# Tuning a nanobody against ribosomal protein uS10

The target was uS10, a protein of the small ribosomal subunit from Coprothermobacter proteolyticus. The site was a largely hydrophobic surface formed by a helix, nearby strands and their adjoining loops.

Target sequence: MSAQRIRIKLRSYDHRLLDQSAKRIVEVAKRTGAKVAGPIPLPTDRRVYCVTRSPHIDKDSREHFEIKMHKRLIDIIDPTQETVSNLMSLELPAGVDIHLKL

Starting nanobody, 121 residues: EVQLVESGGRLVRTGGSLRLSCAASGRTLDDYSVGWFRQAPGKEREVVAAILVAYGVTWHADFVKGRFTISRDNAKNTVYLQMNSLKPEDTAVYYCAASHNIFPRGPYEYWGQGTQVTVSS

In silico complex, binder last:
Amino acid sequence: MSAQRIRIKLRSYDHRLLDQSAKRIVEVAKRTGAKVAGPIPLPTDRRVYCVTRSPHIDKDSREHFEIKMHKRLIDIIDPTQETVSNLMSLELPAGVDIHLKL
Amino acid sequence: EVQLVESGGRLVRTGGSLRLSCAASGRTLDDYSVGWFRQAPGKEREVVAAILVAYGVTWHADFVKGRFTISRDNAKNTVYLQMNSLKPEDTAVYYCAASHNIFPRGPYEYWGQGTQVTVSS
């Protein structure tokens, strides 16, 4: 028995860093003999902010801008000790947040 | 929900050895990676070593490689840091931390209180 699984959820405000990091994780898993499901895009978290455009109070100078948090999901199936060791040694760019479920 | 308690920090001479313990309660460490960190006065906290407890896979920072070894005792729900060939620059408060993440640098969700290690000339 049987399949072990590492589920990796990646988040970043920069989708390019996110996809680059996801690619590196997939490459490590495949190179070490594990099976991979994903990367699967998850729903983007979107927040909208209203800010005053000017340092002086001006009733008509408000702006709206949005911040998007991009997310990806990767399942690594039957990881080996080499898989785990190589994943632990990865250096990912700042701005990519990673959470695992074992 | 996991609670971590470090112990074993004390004064030792240069070249000496010391073993730190990180005892966990509330949850088994099998669900976590555990890291040892240190922080000297006026410096940023830095990762020393980490272990993914379920797999027994370890990582050590280059500045401690060959001198420090992280290990586990699953029966005692405890992670250790064996420190050999100690130098005065190893003087710091040492913390253990636990995370669901596998990356040694974090982030870590649970932290112990710290244990002081002092290495004299």

At the start, the binder's CDR2 loop rested L52, Y55 and V57 against the target helix around V84. In CDR3, N101 hydrogen-bonded to the backbone of target I98, while I102, F103 and P104 together covered target L87, M88, L92, I98 and L100.

All structures and outcomes here are computed predictions, and experiments might show something different. Each step made one or two replacements in the best binder so far, called the reference.

## 1. I102Y

For I102Y, the predicted binding verdict was unfavorable. This CDR3 isoleucine had nestled against target L87 and L100, whereas the tyrosine variant could not be placed reliably. A larger ring with a polar tip may be a poor match for those leucines.

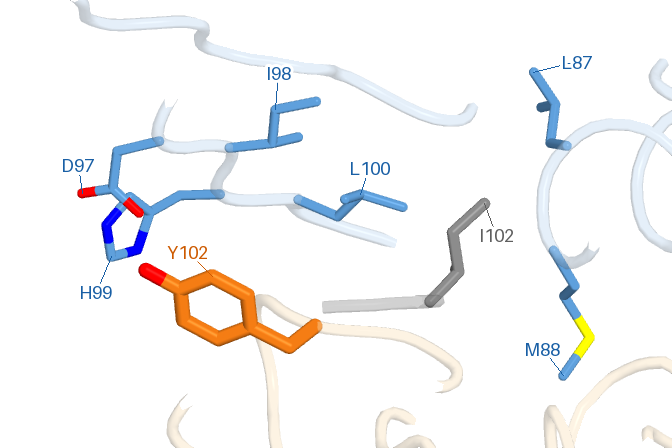
I102Y laid onto the earlier pose, with the old side chain gray, the new one orange and target residues, including L87 and L100, blue. Only one of the repeated predictions is pictured each time, with dashes for its possible hydrogen bonds; only those that persist from model to model count as bonds in the text.

## 2. N101Y and I102E

The N101Y and I102E variant was compared with the reference, and its predicted binding was worse. No dependable pose emerged. The pair removed the side chain that bonded to target I98 and put a charge where isoleucine had met leucines, so either could have been responsible.

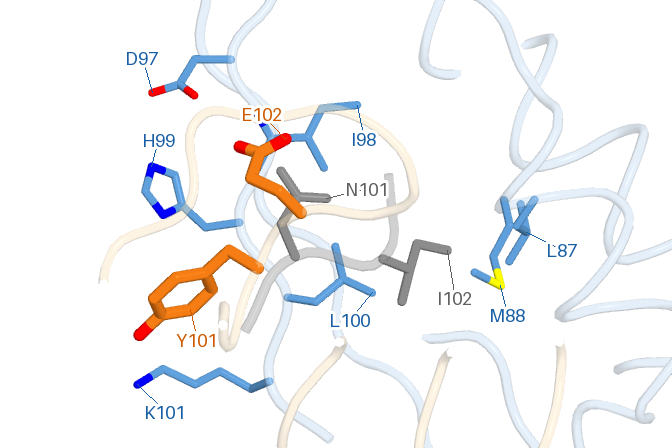
N101Y and I102E laid onto the earlier pose, near target L87, I98 and L100.

## 3. I51W and P104L

Next came I51W with P104L, and the prediction was reduced binding. In the reference, I51 in CDR2 only grazed target M88, while P104 in CDR3 leaned on it. The variant's placement was uncertain, leaving both tryptophan's bulk and the loss of proline's rigidity as possible causes.

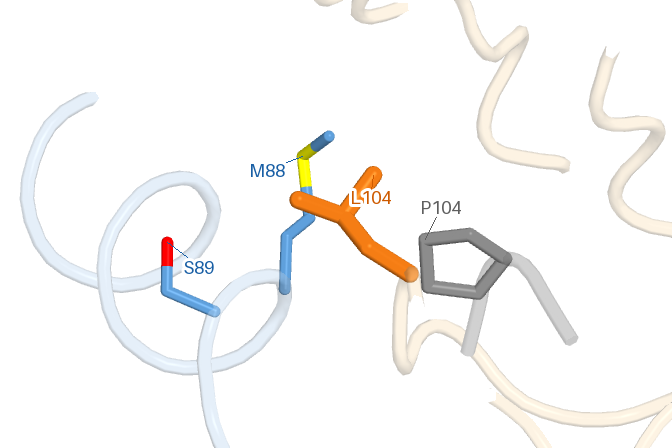
P104L beside target M88 and S89.

## 4. V57N

Consider V57N, which left predicted binding about where it was and was not kept. This CDR2 valine lay across target Q81, V84, S85 and M88. That partly polar stretch of helix might accept a small amide, although the model could not settle where the asparagine went.

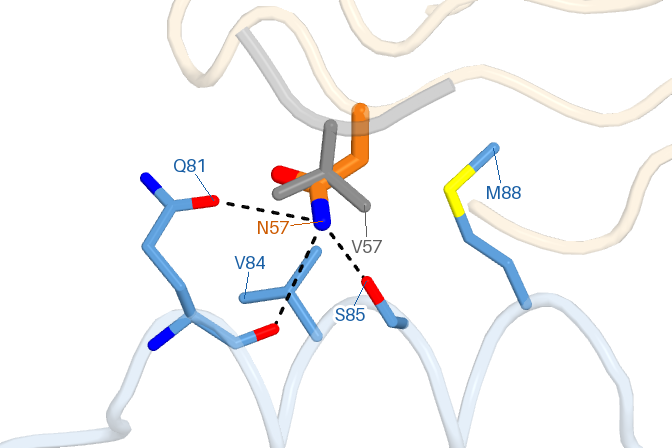
V57N with target Q81, V84, S85 and M88.

## 5. L52M

The verdict on L52M was a predicted gain, making it the new reference. Leucine had touched target V84 and M88. Methionine kept V84 and reached target L102 instead of M88, while binder Y55 lost its hydrogen bond to target Q4. The longer, more flexible chain may have fitted this nonpolar surface more comfortably.

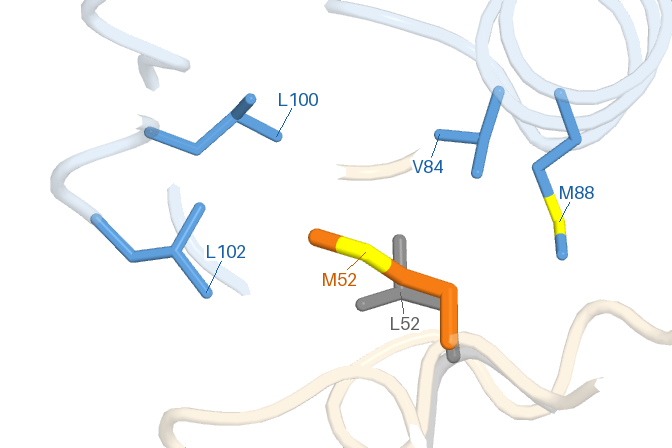
L52M among target V84, M88, L100 and L102.

## 6. A54F

With A54F, the modelled complex was likely looser than with the reference. The CDR2 alanine had only brushed target L102, and phenylalanine did no more. The ring seemingly added bulk without finding a surface to bury itself against.

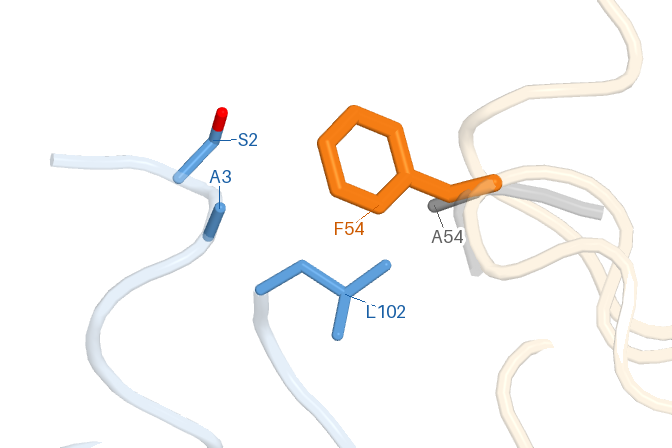
A54F near target S2, A3 and L102.

## 7. G106R

For G106R, the computed verdict was unfavorable. This CDR3 glycine had no lasting contact with the target, and the arginine variant gave no trustworthy pose. The contacts therefore offered no explanation, though the loop may need glycine's backbone freedom.

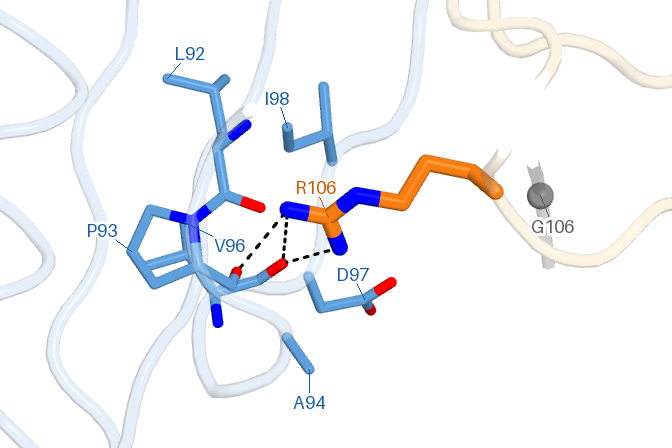
G106R near target L92, P93, V96 and I98.

## 8. F103V

Set against the reference, F103V was predicted to bind worse. The CDR3 phenylalanine had spread over target L90, L92 and I98. The variant's pose was unresolved, but valine is probably too short to span that hydrophobic patch.

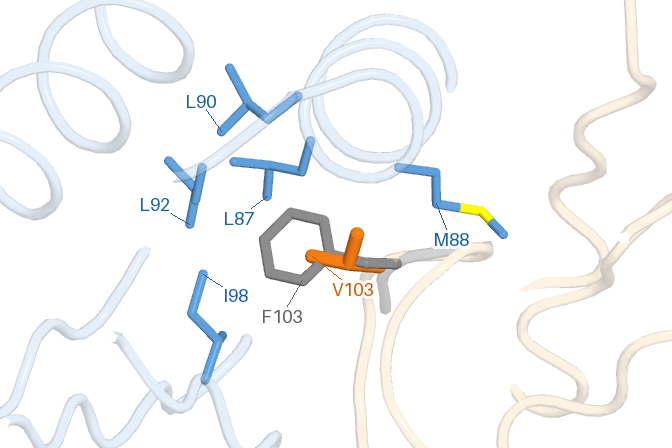
F103V facing target L90, L92 and I98.

## 9. Y55F

The prediction for Y55F was enhanced binding, and it joined L52M in the reference. Like tyrosine, phenylalanine sat against target I6, P79 and V84 and made a backbone hydrogen bond to target Q81. It also packed against target Q4. Since tyrosine's bond to Q4 had already gone, shedding the hydroxyl may have cost little and suited the nonpolar neighbors.

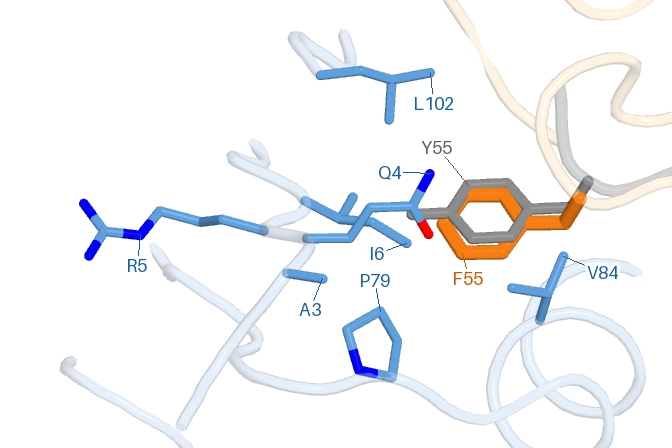
Y55F among target Q4, I6, P79 and V84.

## 10. A54F and E109D

Consider A54F with E109D, which worsened predicted binding. This time the ring engaged target Q4 and L102, where alanine had scarcely reached L102. Binder position 109, in CDR3, made no consistent contact with either acid. The added packing did not explain the loss.

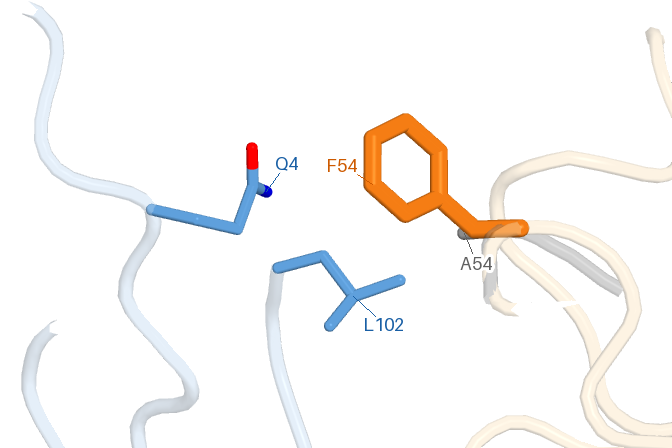
A54F beside target Q4 and L102.

## 11. I102H

The verdict on I102H was a large predicted loss. Isoleucine had bridged target L87, M88 and L100, but histidine held only L100. Binder H100 lost its packing against target H99 and its backbone pairing with target L100, and binder F55 lost its bond to target Q81.

New contacts from binder M52 to target M88 and binder W59 to target S89 did not compensate. A polar ring in this hydrophobic spot appeared to unsettle both loops.

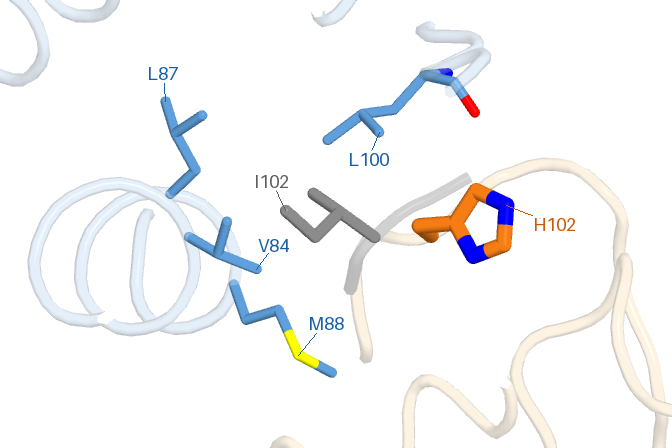
I102H with target V84, L87, M88 and L100.

## 12. G106R

With G106R on the reference now carrying Y55F, the modelled complex was likely far looser. Where glycine had made no stable contact, arginine hydrogen-bonded to the backbones of target L92, P93 and V96 and lay against I98. Binder F103 also gained target L87. These additions did not account for the result, but stripping water from a charge or straining the loop may have outweighed them.

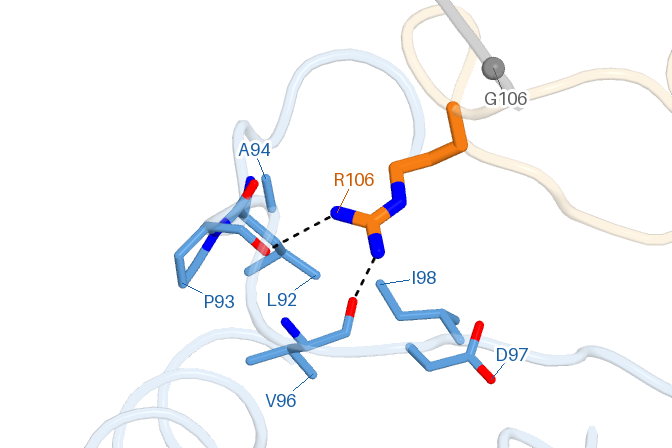
G106R alongside target L92, P93, V96 and I98.

## 13. S33L and A54F

For S33L with A54F, the predicted verdict was strongly favorable, and both entered the reference. In CDR1, serine had made no regular contact, and leucine just grazed target M88. Binder F54 packed against target Q4 in place of alanine's faint touch on L102, while binder M52 shifted from target L102 back to M88.

Leucine may have helped arrange the neighboring CDR2 side chains. A54F had lost in both steps without it, but S33L was never tried alone, so the gain belonged to the pair.

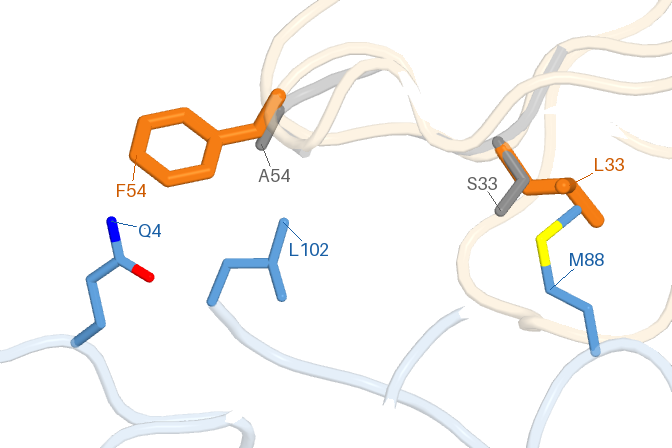
S33L and A54F with target Q4, M88 and L102.

## 14. G106R

Compared with the updated reference, G106R was predicted to bind worse. Unlike glycine, arginine bonded to the backbones of target L92, P93 and V96, and binder F103 again picked up target L87. Losing in a third background suggested a cost in the replacement itself that hydrogen bonds could not repay.

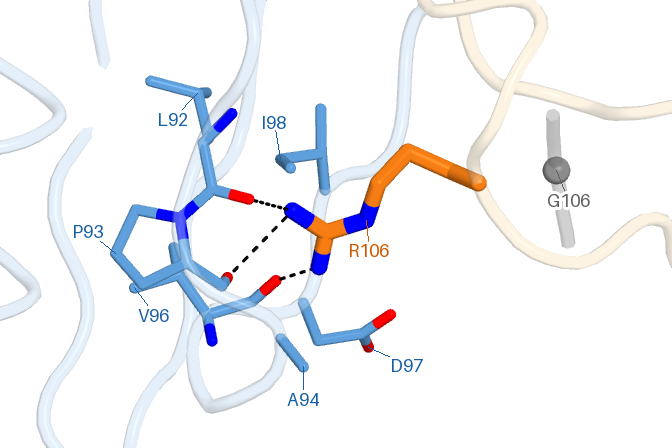
G106R next to target L92, P93 and V96.

## 15. T58M

Next came T58M, which did essentially nothing to predicted binding and was set aside. The CDR2 threonine had skimmed target M88, and methionine found no steady partner. This side chain probably contributed little to the interface.

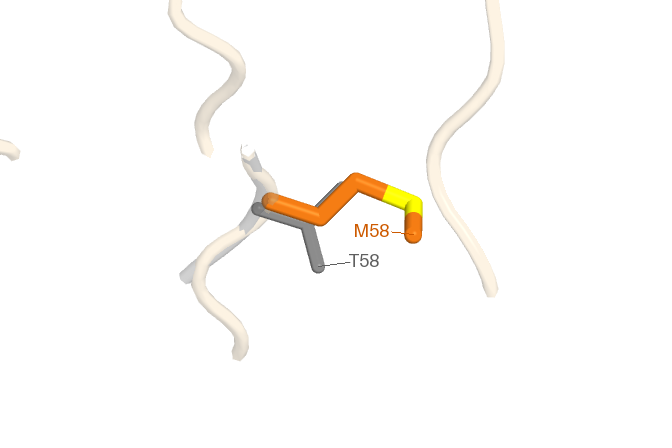
T58M, with no target residue close enough to draw.

## 16. D30G

Consider D30G, which left modelled binding about the same and was not carried forward. Aspartate and glycine alike made only glancing contact with target L102, suggesting that a charge at this CDR1 position mattered little.

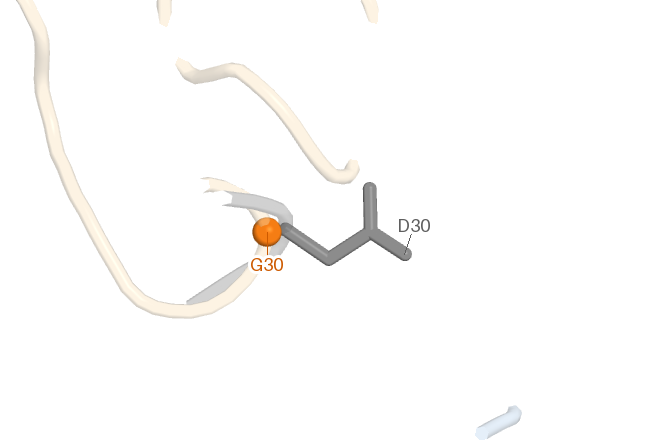
D30G, with no target residue within drawing range.

## 17. V57A

The verdict on V57A was a predicted loss. Of valine's contacts with target Q81, V84, S85 and M88, alanine retained only V84. Binder G56 gained a backbone hydrogen bond to target Q81, but binder N101 came away from target I98. Since asparagine had been tolerated, size may have mattered more here than strict hydrophobicity.

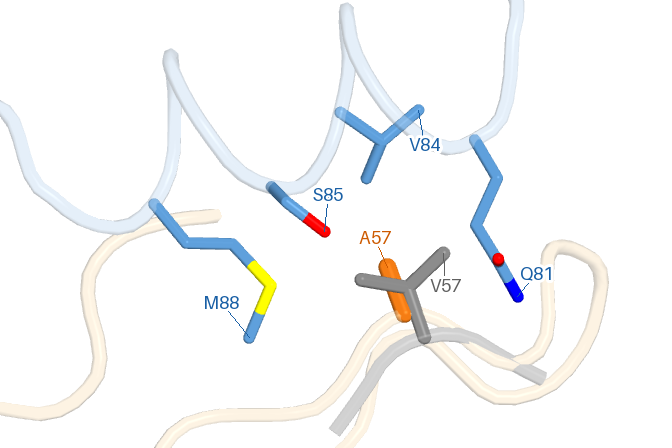
V57A against target Q81, V84, S85 and M88.

## 18. H100W

With H100W, the modelled complex was likely about as tight as before, and the reference stood. Both CDR3 rings rested on target H99, and both residues paired backbone to backbone with target L100. That bond needs no particular side chain, which may explain the tolerance.

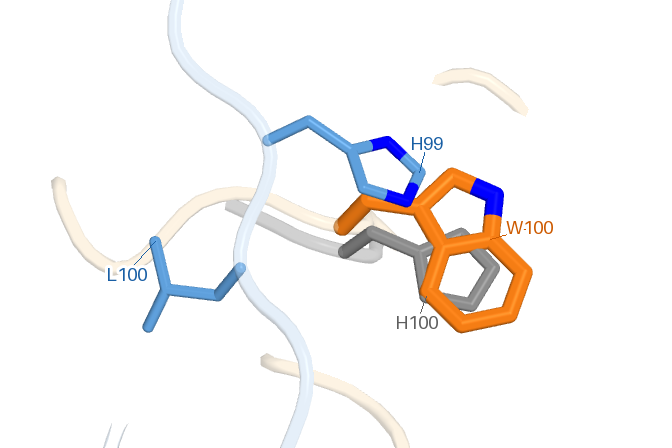
H100W beside target H99 and L100.

## 19. M52G and F103Y

For M52G with F103Y, the predicted verdict was strongly unfavorable. Glycine gave up methionine's hold on target V84 and M88, leaving only a trace of contact with M88. Tyrosine kept target L90 but lost L92 and I98.

Binder F54 moved from target Q4 to I6, V84 and L100, perhaps into the vacated space, while binder F55 lost target I6 and its bond to Q81. Both replaced positions lost packing, so neither could be blamed alone.

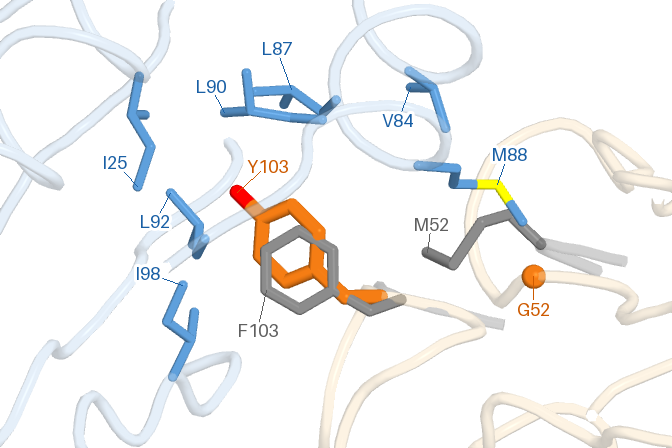
M52G and F103Y with target V84, M88, L90, L92 and I98.

## The resulting design

The best design came from step 13 and carried S33L, L52M, A54F and Y55F. It was predicted to bind far better than the start, with a confidently modelled interface.

Final sequence: EVQLVESGGRLVRTGGSLRLSCAASGRTLDDYLVGWFRQAPGKEREVVAAIMVFFGVTWHADFVKGRFTISRDNAKNTVYLQMNSLKPEDTAVYYCAASHNIFPRGPYEYWGQGTQVTVSS

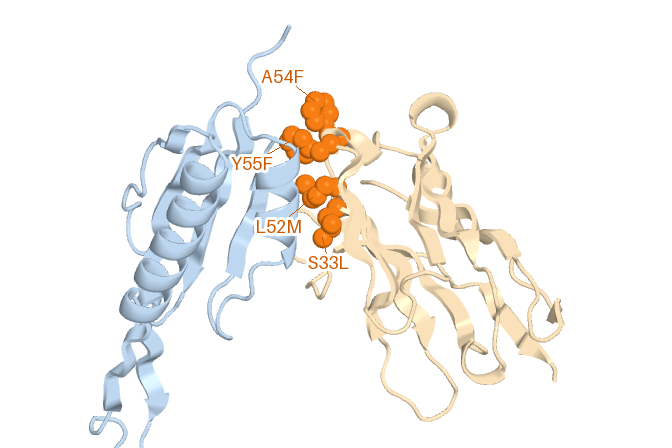
The whole final complex, with the target pale blue, the binder pale orange and side chains that differ from the start as orange spheres.

## What this target wants from a binder

The predictions favored hydrophobic coverage from two loops. In CDR2, that meant a flexible methionine at 52 against target V84 and M88, phenylalanine at 55 against target I6 and P79 with its backbone bonded to Q81, and something of valine's size at 57 across the helix. Phenylalanine at binder position 54 was favored only alongside leucine at 33.

In CDR3, they favored isoleucine at 102 against target L87, M88 and L100, and phenylalanine at 103 over target L90, L92 and I98. Binder position 100 paired with the target strand as either histidine or tryptophan. Binder N101 and P104 contacted target I98 and M88 respectively, though neither was tested alone.

The predictions argued against polar or charged side chains at binder position 102, against shrinking 57 to alanine or 103 to valine, and against arginine at 106, even when it added hydrogen bonds. The replacements at peripheral positions 30 and 58 made little difference.